# Side-chain replacements in a minibinder against a RelE/ParE family toxin

The target, a type II toxin-antitoxin system RelE/ParE family toxin from Bacillota, or possibly one domain of it: MIYTVRFSADFAKQMKKLDPYQAKLIVAWIDKHLVNQDPRSTGKALTANYRGSWRYRVGDYRILAEIIDDELILHLLMVTHRSQAYR

The starting design, a 90-residue minibinder: MTQAQILQLFRTRTRAQTTPEGGARATLEALEIAKGLSVRQQVELVRDMINSVEVLFGFQPEARRRIGRAILRILRRELRRLERAYRAQQ

This is the structural model for those sequences.
């Protein structure tokens, strides 16, 4: 099944704060790995069990997401530099 | 069509456009399809469309950013109209 990628308002604001070149690379990564793809084919579950909260690594940045299987939505919630995220 | 399906259609069609006028047309077509949703759902959808355009067009070359700006003008105007309509139903 195809998941629809949604971007939160916070995610959009955080992207605007990034260096424009880094933001462009992150968008290219999202297009390649998340659009029309299984959202769990890359990244890791944020907790040992629930599989709805997901994290992706894109270079020095981390994307926090929520996967909503009932609606086929991948909701990208935050993008932060790894120095500001827990490992 | 669901909100998610309309969002996906909107994204696919607007990203295929090469002119601001084409982007505007694709946006208006998606908004017409969205009229089948409740006003509340339309507010949510248009907000999602705005976020999507800001992310996917905002870090591109100027030609692409122009298309994004044309789309955003339409979406922001529509959001204001829908928010007024939603409040009027309360």
């Amino acid at each position: 099944m195809i998941y629809t990628v949604r971007f939160s308002a916070d995610f959009a604001k955080q992207m605007k704060k990034l260096d424009p070149y880094q933001a462009k690379l992150i968008v290219a990564w999202i297009d390649k790995h998340l659009v029309n793809q299984d959202p769990r084919s890359t990244g890791k579950a944020l907790t040992a069990n629930y599989r709805g909260s997901w994290r992706y690594r894109v270079g020095d940045y981390r994307i926090l997401a929520e996967i909503i299987d009932d609606e086929l939505i991948l909701h990208l919630l935050m993008v932060t530099h790894r120095s500001q995220a827990y490992r | 069509m669901t909100q998610a399906q309309i969002l996906q259609l909107f994204r696919t069609r607007t990203r295929a456009q090469t002119t601001p006028e084409g982007g505007a047309r694709a946006t208006l077509e998606a908004l017409e399809i969205a009229k089948g949703l409740s006003v509340r759902q339309q507010v949510e959808l248009v907000r999602d469309m705005i976020n999507s355009v800001e992310v996917l067009f905002g870090f591109q070359p100027e030609a692409r950013r122009r298309i994004g700006r044309a789309i955003l003008r339409i979406l922001r105007r529509e959001l204001r109209r829908l928010e007024r309509a939603y409040r009027a139903q309360q």

The site combines a target strand with nearby helices. The binder's first helix lies against target T4 and V5 and forms a salt bridge with target D31. Its third helix covers target F7, F11 and A12, with salt bridges to target R6 and K16, and the following loop rests on target M15, K16, A23 and K24.

Every structure here is predicted, and every binding outcome is inferred from those predictions without measurement. Each candidate carries replacements made in the current lead, the best binder so far, and is compared with it.

Candidate 1. R64Q removes a positive charge from the binder's fourth helix, where R64 has no lasting contact with the target. Computed binding goes up, and this candidate becomes the current lead. Q64 makes no lasting contact either, so the interface does not explain the gain.

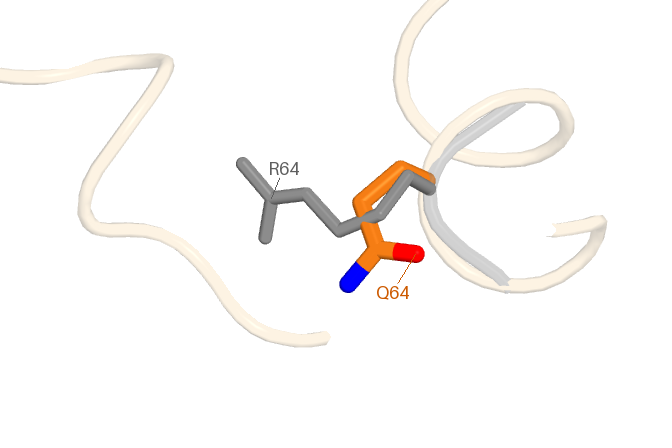
R64Q, with no target residue near enough to draw; close-ups show the old side chain in gray, the new one in orange and target residues in blue. Dashes in these pictures mark polar contacts in a single prediction; only those that persist from model to model count as bonds in the text.

Candidate 2. V55A/L56V/Q60L alters the third helix and the loop after it. Binder V55 sits against target F7, F11 and A12, binder L56 meets target F7, and binder Q60 grazes target V27. Predicted binding is far weaker. No reliable bound arrangement emerges. Shrinking two hydrophobic side chains may leave target F7 poorly covered, though the three effects cannot be separated.

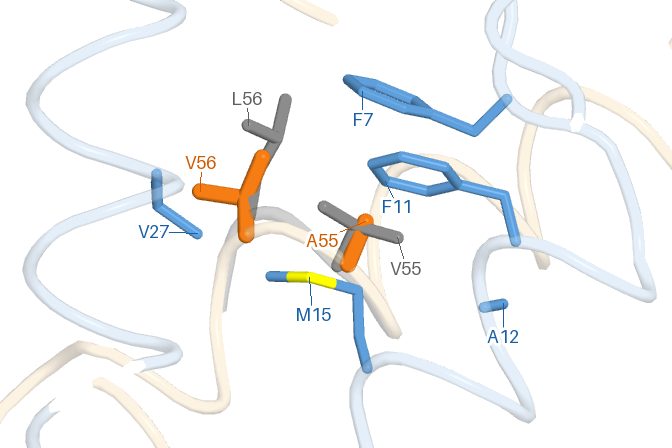
V55A and L56V laid onto the current lead's pose, with target F7, F11, A12, M15 and V27.

Candidate 3. L56F puts an aromatic ring in place of the binder leucine that touches target F7. The candidate ranks far worse, and its position on the target is uncertain. One possibility is that the larger, stiffer side chain does not fit with the other binder residues now surrounding target F7.

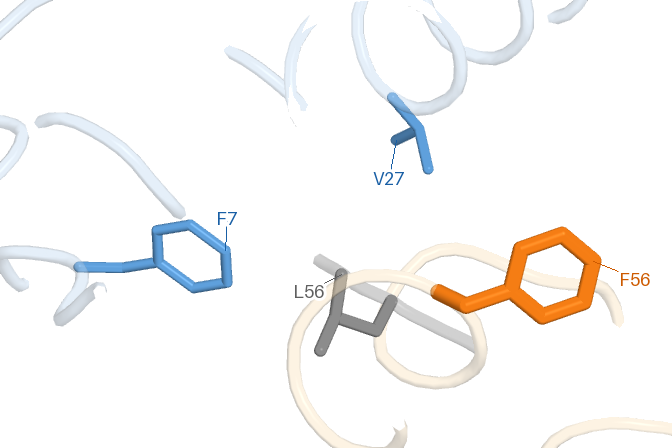
L56F with target F7 and V27.

Candidate 4. F59M changes the binder loop residue whose ring lies against target M15, K16, A23 and K24. Predicted affinity decreases. Methionine keeps the first three contacts but loses target K24, and binder L7 comes away from target T4. A flexible chain probably fills this surface less well than a broad, flat ring.

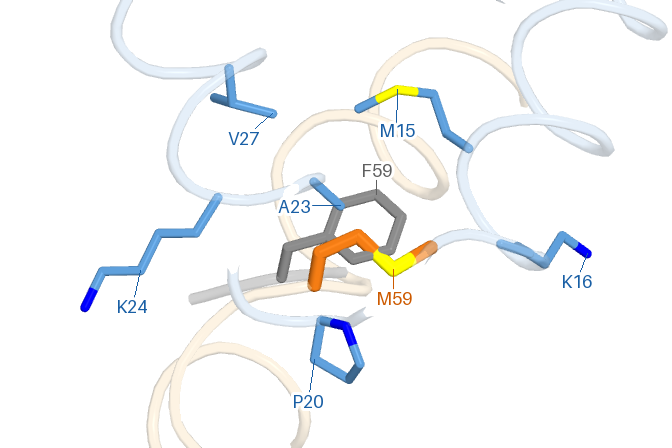
F59M among target M15, K16, P20, A23, K24 and V27.

Candidate 5. N51L/S52T/F59I pairs another replacement of the loop ring with two in the third helix. Binder N51 and S52 both touch target F7, and the asparagine also hydrogen-bonds to its backbone. This candidate scores far below the current lead. Binder L51 loses that bond and lies against target S8 and A9, while binder T52 stays on target F7. Binder I59 meets target A23, K24 and V27 but leaves target M15 and K16. The losses seem to outweigh added contacts from binder V55 to target M15 and from binder L56 to target V27, though no single replacement can be blamed.

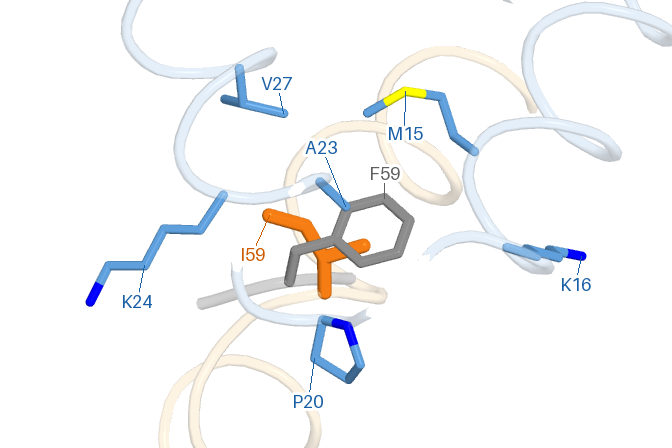
F59I with target M15, K16, P20, A23, K24 and V27.

Candidate 6. L56F/A88R enlarges the binder residue beside target F7 and adds a charge in the fourth helix, where binder A88 has no persistent target contact. Computed binding goes down sharply, with no dependable model of the complex. The result resembles L56F alone, so the arginine apparently does not compensate for the ring.

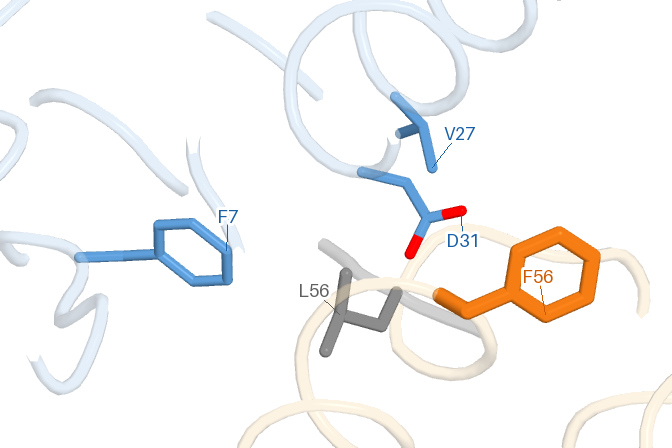
L56F near target F7, V27 and D31.

Candidate 7. E54R reverses the charge of a third-helix glutamate that rests against target K16 and forms a salt bridge with it. Predicted affinity decreases greatly, and the binder cannot be placed with confidence. The likely cause is that an attractive pair gives way to two neighboring positive charges.

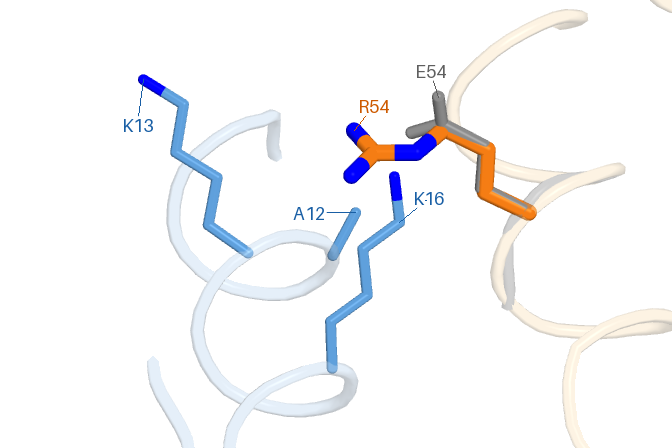
E54R laid onto the current lead's pose, with target A12, K13 and K16.

Candidate 8. V55I/F59N adds a carbon to the binder valine on target F7, F11 and A12, and puts an amide in place of the ring on target M15, K16, A23 and K24. The pair ranks far worse. No trustworthy pose is found. Asparagine seems a poor match for a surface of nonpolar side chains and lysine stems, and the isoleucine might also crowd its site.

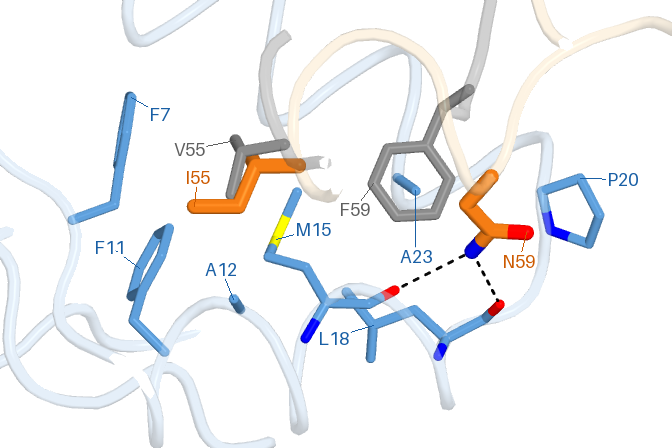
F59N and V55I with target F7, F11, A12, M15, L18, P20 and A23.

Candidate 9. F59L keeps the binder's loop position hydrophobic but removes the ring that spans target M15, K16, A23 and K24. Predicted binding is much weaker. Leucine holds only target A23, and binder L7 again loses target T4. Together with F59M, this suggests that hydrophobicity is not enough and that the ring's reach and shape matter.

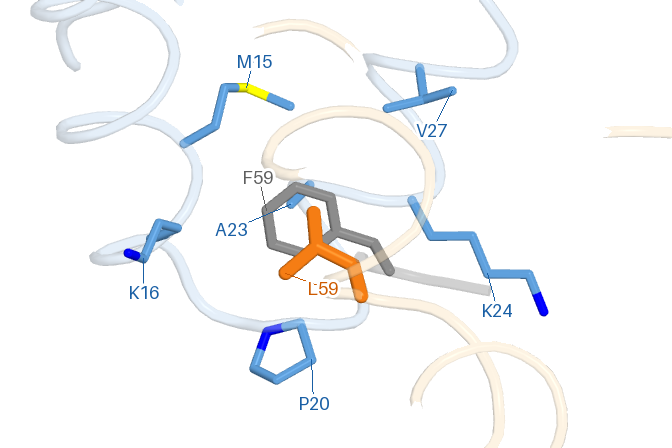
F59L beside target M15, K16, P20, A23, K24 and V27.

Candidate 10. R15K/E44R/F59S changes three parts of the binder: R15, which pairs with target D31; E44, which has no regular target partner; and the loop ring. Computed binding goes far down, leaving no convincing bound structure. Serine probably cannot supply the ring's packing, although the shorter lysine or the charge reversal may contribute.

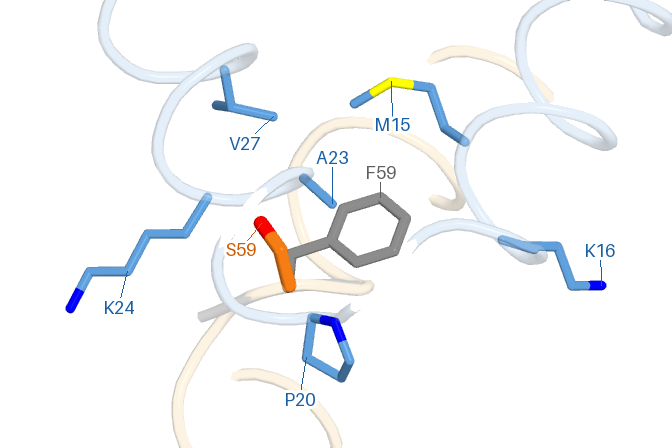
F59S with target M15, K16, P20, A23, K24 and V27.

Candidate 11. N51A/L56F/A88R replaces two binder residues that touch target F7, including the asparagine bonded to its backbone, along with an alanine outside the interface. The candidate scores above the current lead, and all three replacements are carried forward. Binder A51 touches target F7 without the hydrogen bond, binder F56 meets target F7 and V27, and binder F59 also reaches target V27. Packing is lost between binder L7 and target T4 and between binder S52 and target F7. Only N51A separates this candidate from candidate 6, so it makes the difference in that setting. The smaller side chain may let the helix settle in a way that accommodates the new ring. Whether N51A would help alone is untested.

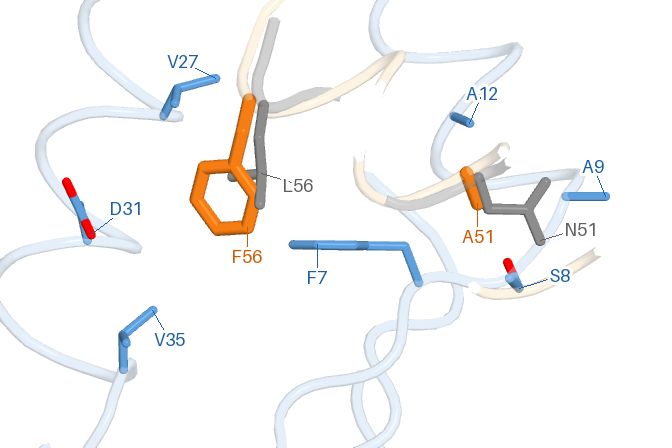
L56F and N51A with target F7, S8, A9, A12, V27, D31 and V35.

Candidate 12. S52K/Q60I changes two binder residues that only brush the target, the serine at target F7 and the glutamine at target V27. Predicted affinity decreases steeply. The binder's placement becomes uncertain. A long, charged lysine may be hard to fit beside the target's aromatic ring, but the loop replacement could also matter.

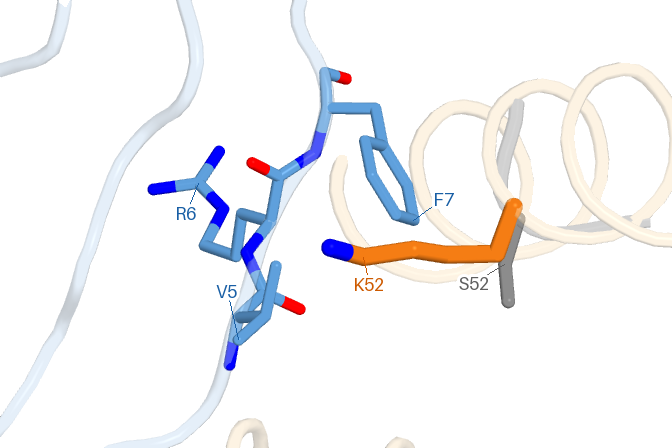
S52K laid onto the current lead's pose, with target V5, R6 and F7.

Candidate 13. A4T/R11A alters the first helix, where binder A4 touches target T4 and binder R11 hydrogen-bonds to the backbone of target V5. Predicted binding is stronger, making this the current lead. Binder T4 keeps the contact with target T4, while binder A11 has no stable partner. Binder L7 now lies against target T4 and R6, binder Q8 gains a hydrogen bond to target N36, and binder F59 loses target V27. The first helix may sit better along the strand, though neither replacement can take the credit alone.

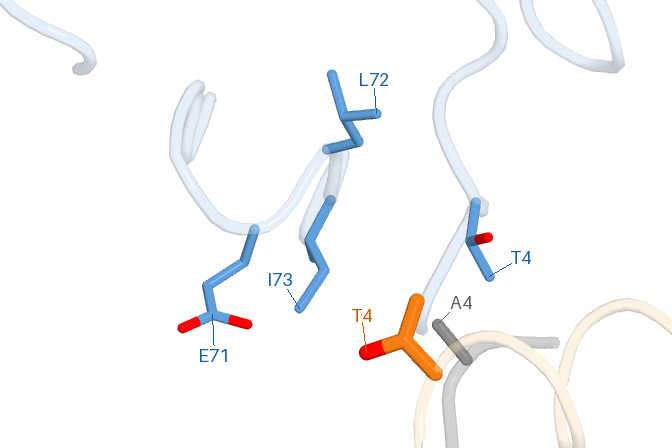
Binder A4T with target T4, E71, L72 and I73.

Candidate 14. Q8V/F59V places valine at two binder positions. The glutamine touches target T4 and hydrogen-bonds to target N36, and the ring covers target M15, K16, A23 and K24. The result ranks far worse. Binder V8 retains only target T4, and binder V59 meets target A23, K24 and V27. Binder L7 loses target T4, and binder F56 loses a contact with target V35. Valine cannot make the side-chain hydrogen bond and seems too short to span the loop's site, so both replacements may hurt.

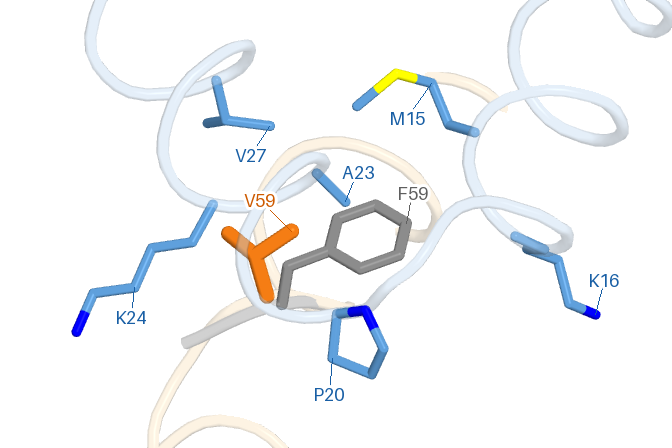
F59V among target M15, K16, P20, A23, K24 and V27.

Candidate 15. S52E/E54W/F59L replaces the binder's serine against target F7, its glutamate paired with target K16, and its loop ring. Computed binding goes down a long way, and no reliable complex is predicted. Plausible causes include a charge beside target F7, the missing salt bridge, and a leucine that already fares poorly in candidate 9.

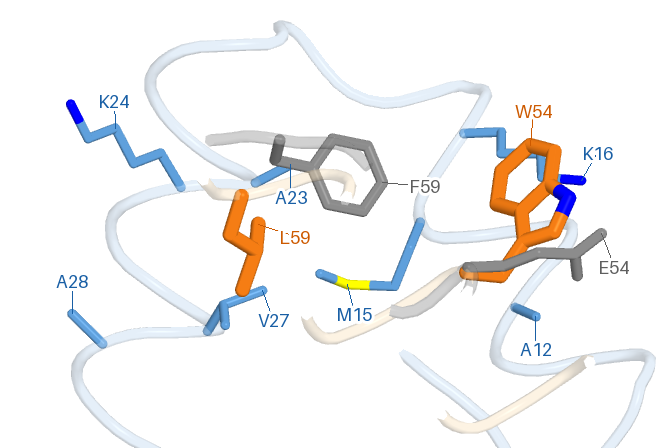
F59L and E54W laid onto the current lead's pose, with target A12, M15, K16, A23, K24, V27 and A28.

Candidate 16. A51G removes the binder methyl group that rests on target F7. It scores below the current lead. Glycine hardly reaches that ring, and binder V55 loses target A12. The methyl probably supplies useful packing, and glycine's flexibility may also loosen the helix.

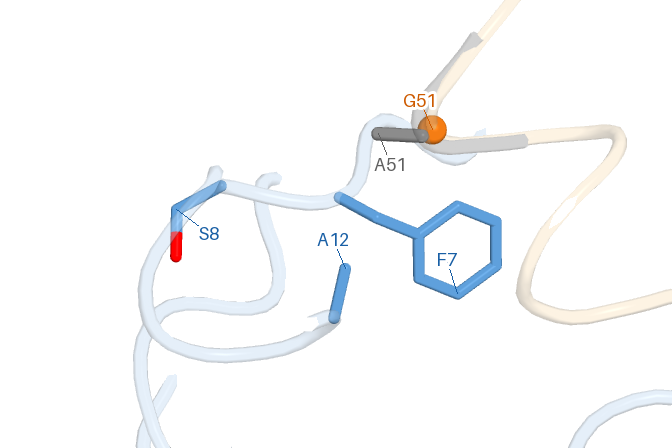
A51G with target F7, S8 and A12.

Candidate 17. Q8F/R15S replaces the binder glutamine that contacts target T4 and N36 and the binder arginine that pairs with target D31. Predicted binding is weaker. Binder F8 lies against target I2 and T4 without the hydrogen bond, and binder S15 has no lasting contact. Binder F56 gains target I30, and binder F59 gains target V27. The added packing apparently does not repay the loss of two polar interactions, whose separate costs are unknown.

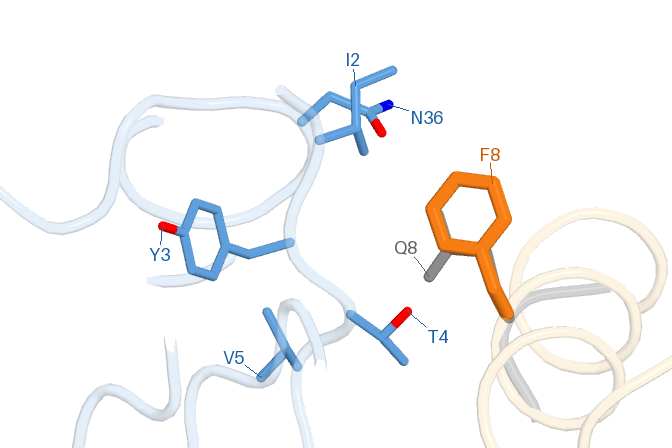
Q8F with target I2, Y3, T4, V5 and N36.

The best design overall is candidate 13, which carries A4T/R11A/N51A/L56F/R64Q/A88R. It ranks far better than the starting design, and its interface is predicted with confidence.

Its sequence: MTQTQILQLFATRTRAQTTPEGGARATLEALEIAKGLSVRQQVELVRDMIASVEVFFGFQPEAQRRIGRAILRILRRELRRLERAYRRQQ

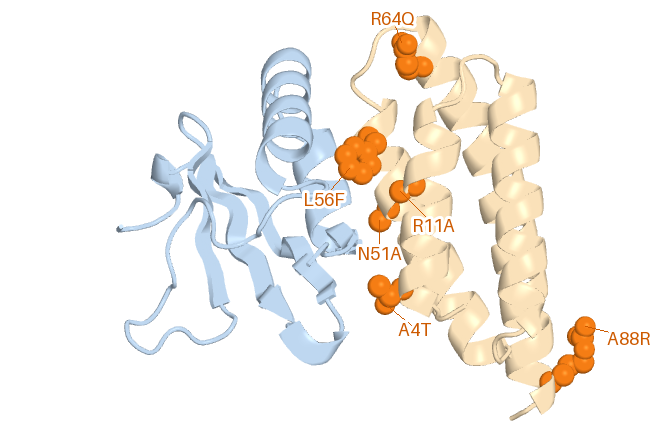
The final complex, with the target in pale blue, the binder in pale orange and the side chains that differ from the start as orange spheres.

The predictions favor a closely fitted, mostly nonpolar cluster around target F7, formed by binder A51, S52, V55 and F56. Alanine does better than glycine at binder position 51, and phenylalanine at 56 succeeds only in the company of that alanine, so these positions are best chosen together. In the binder's loop, they favor phenylalanine at 59, spanning target M15, K16, A23 and K24. Methionine and leucine each lower predicted affinity there, as does every combination that removes the ring.

Around this core, the favored design keeps three salt bridges: binder E54 to target K16, binder R15 to target D31, and binder D48 to target R6. The evidence is most direct for the first, since binder R15 changes only in combinations and binder D48 is never varied. Along the strand, binder T4, L7 and Q8 gather on target T4, with the glutamine hydrogen-bonding to target N36.

The predictions argue against a positive charge facing target K16 and against a nonaromatic residue at binder position 59. Less directly, they discourage charged residues at binder position 52, shrinking binder positions 55 and 56 together, and giving up the polar contacts of binder Q8 and R15 for more hydrophobic packing.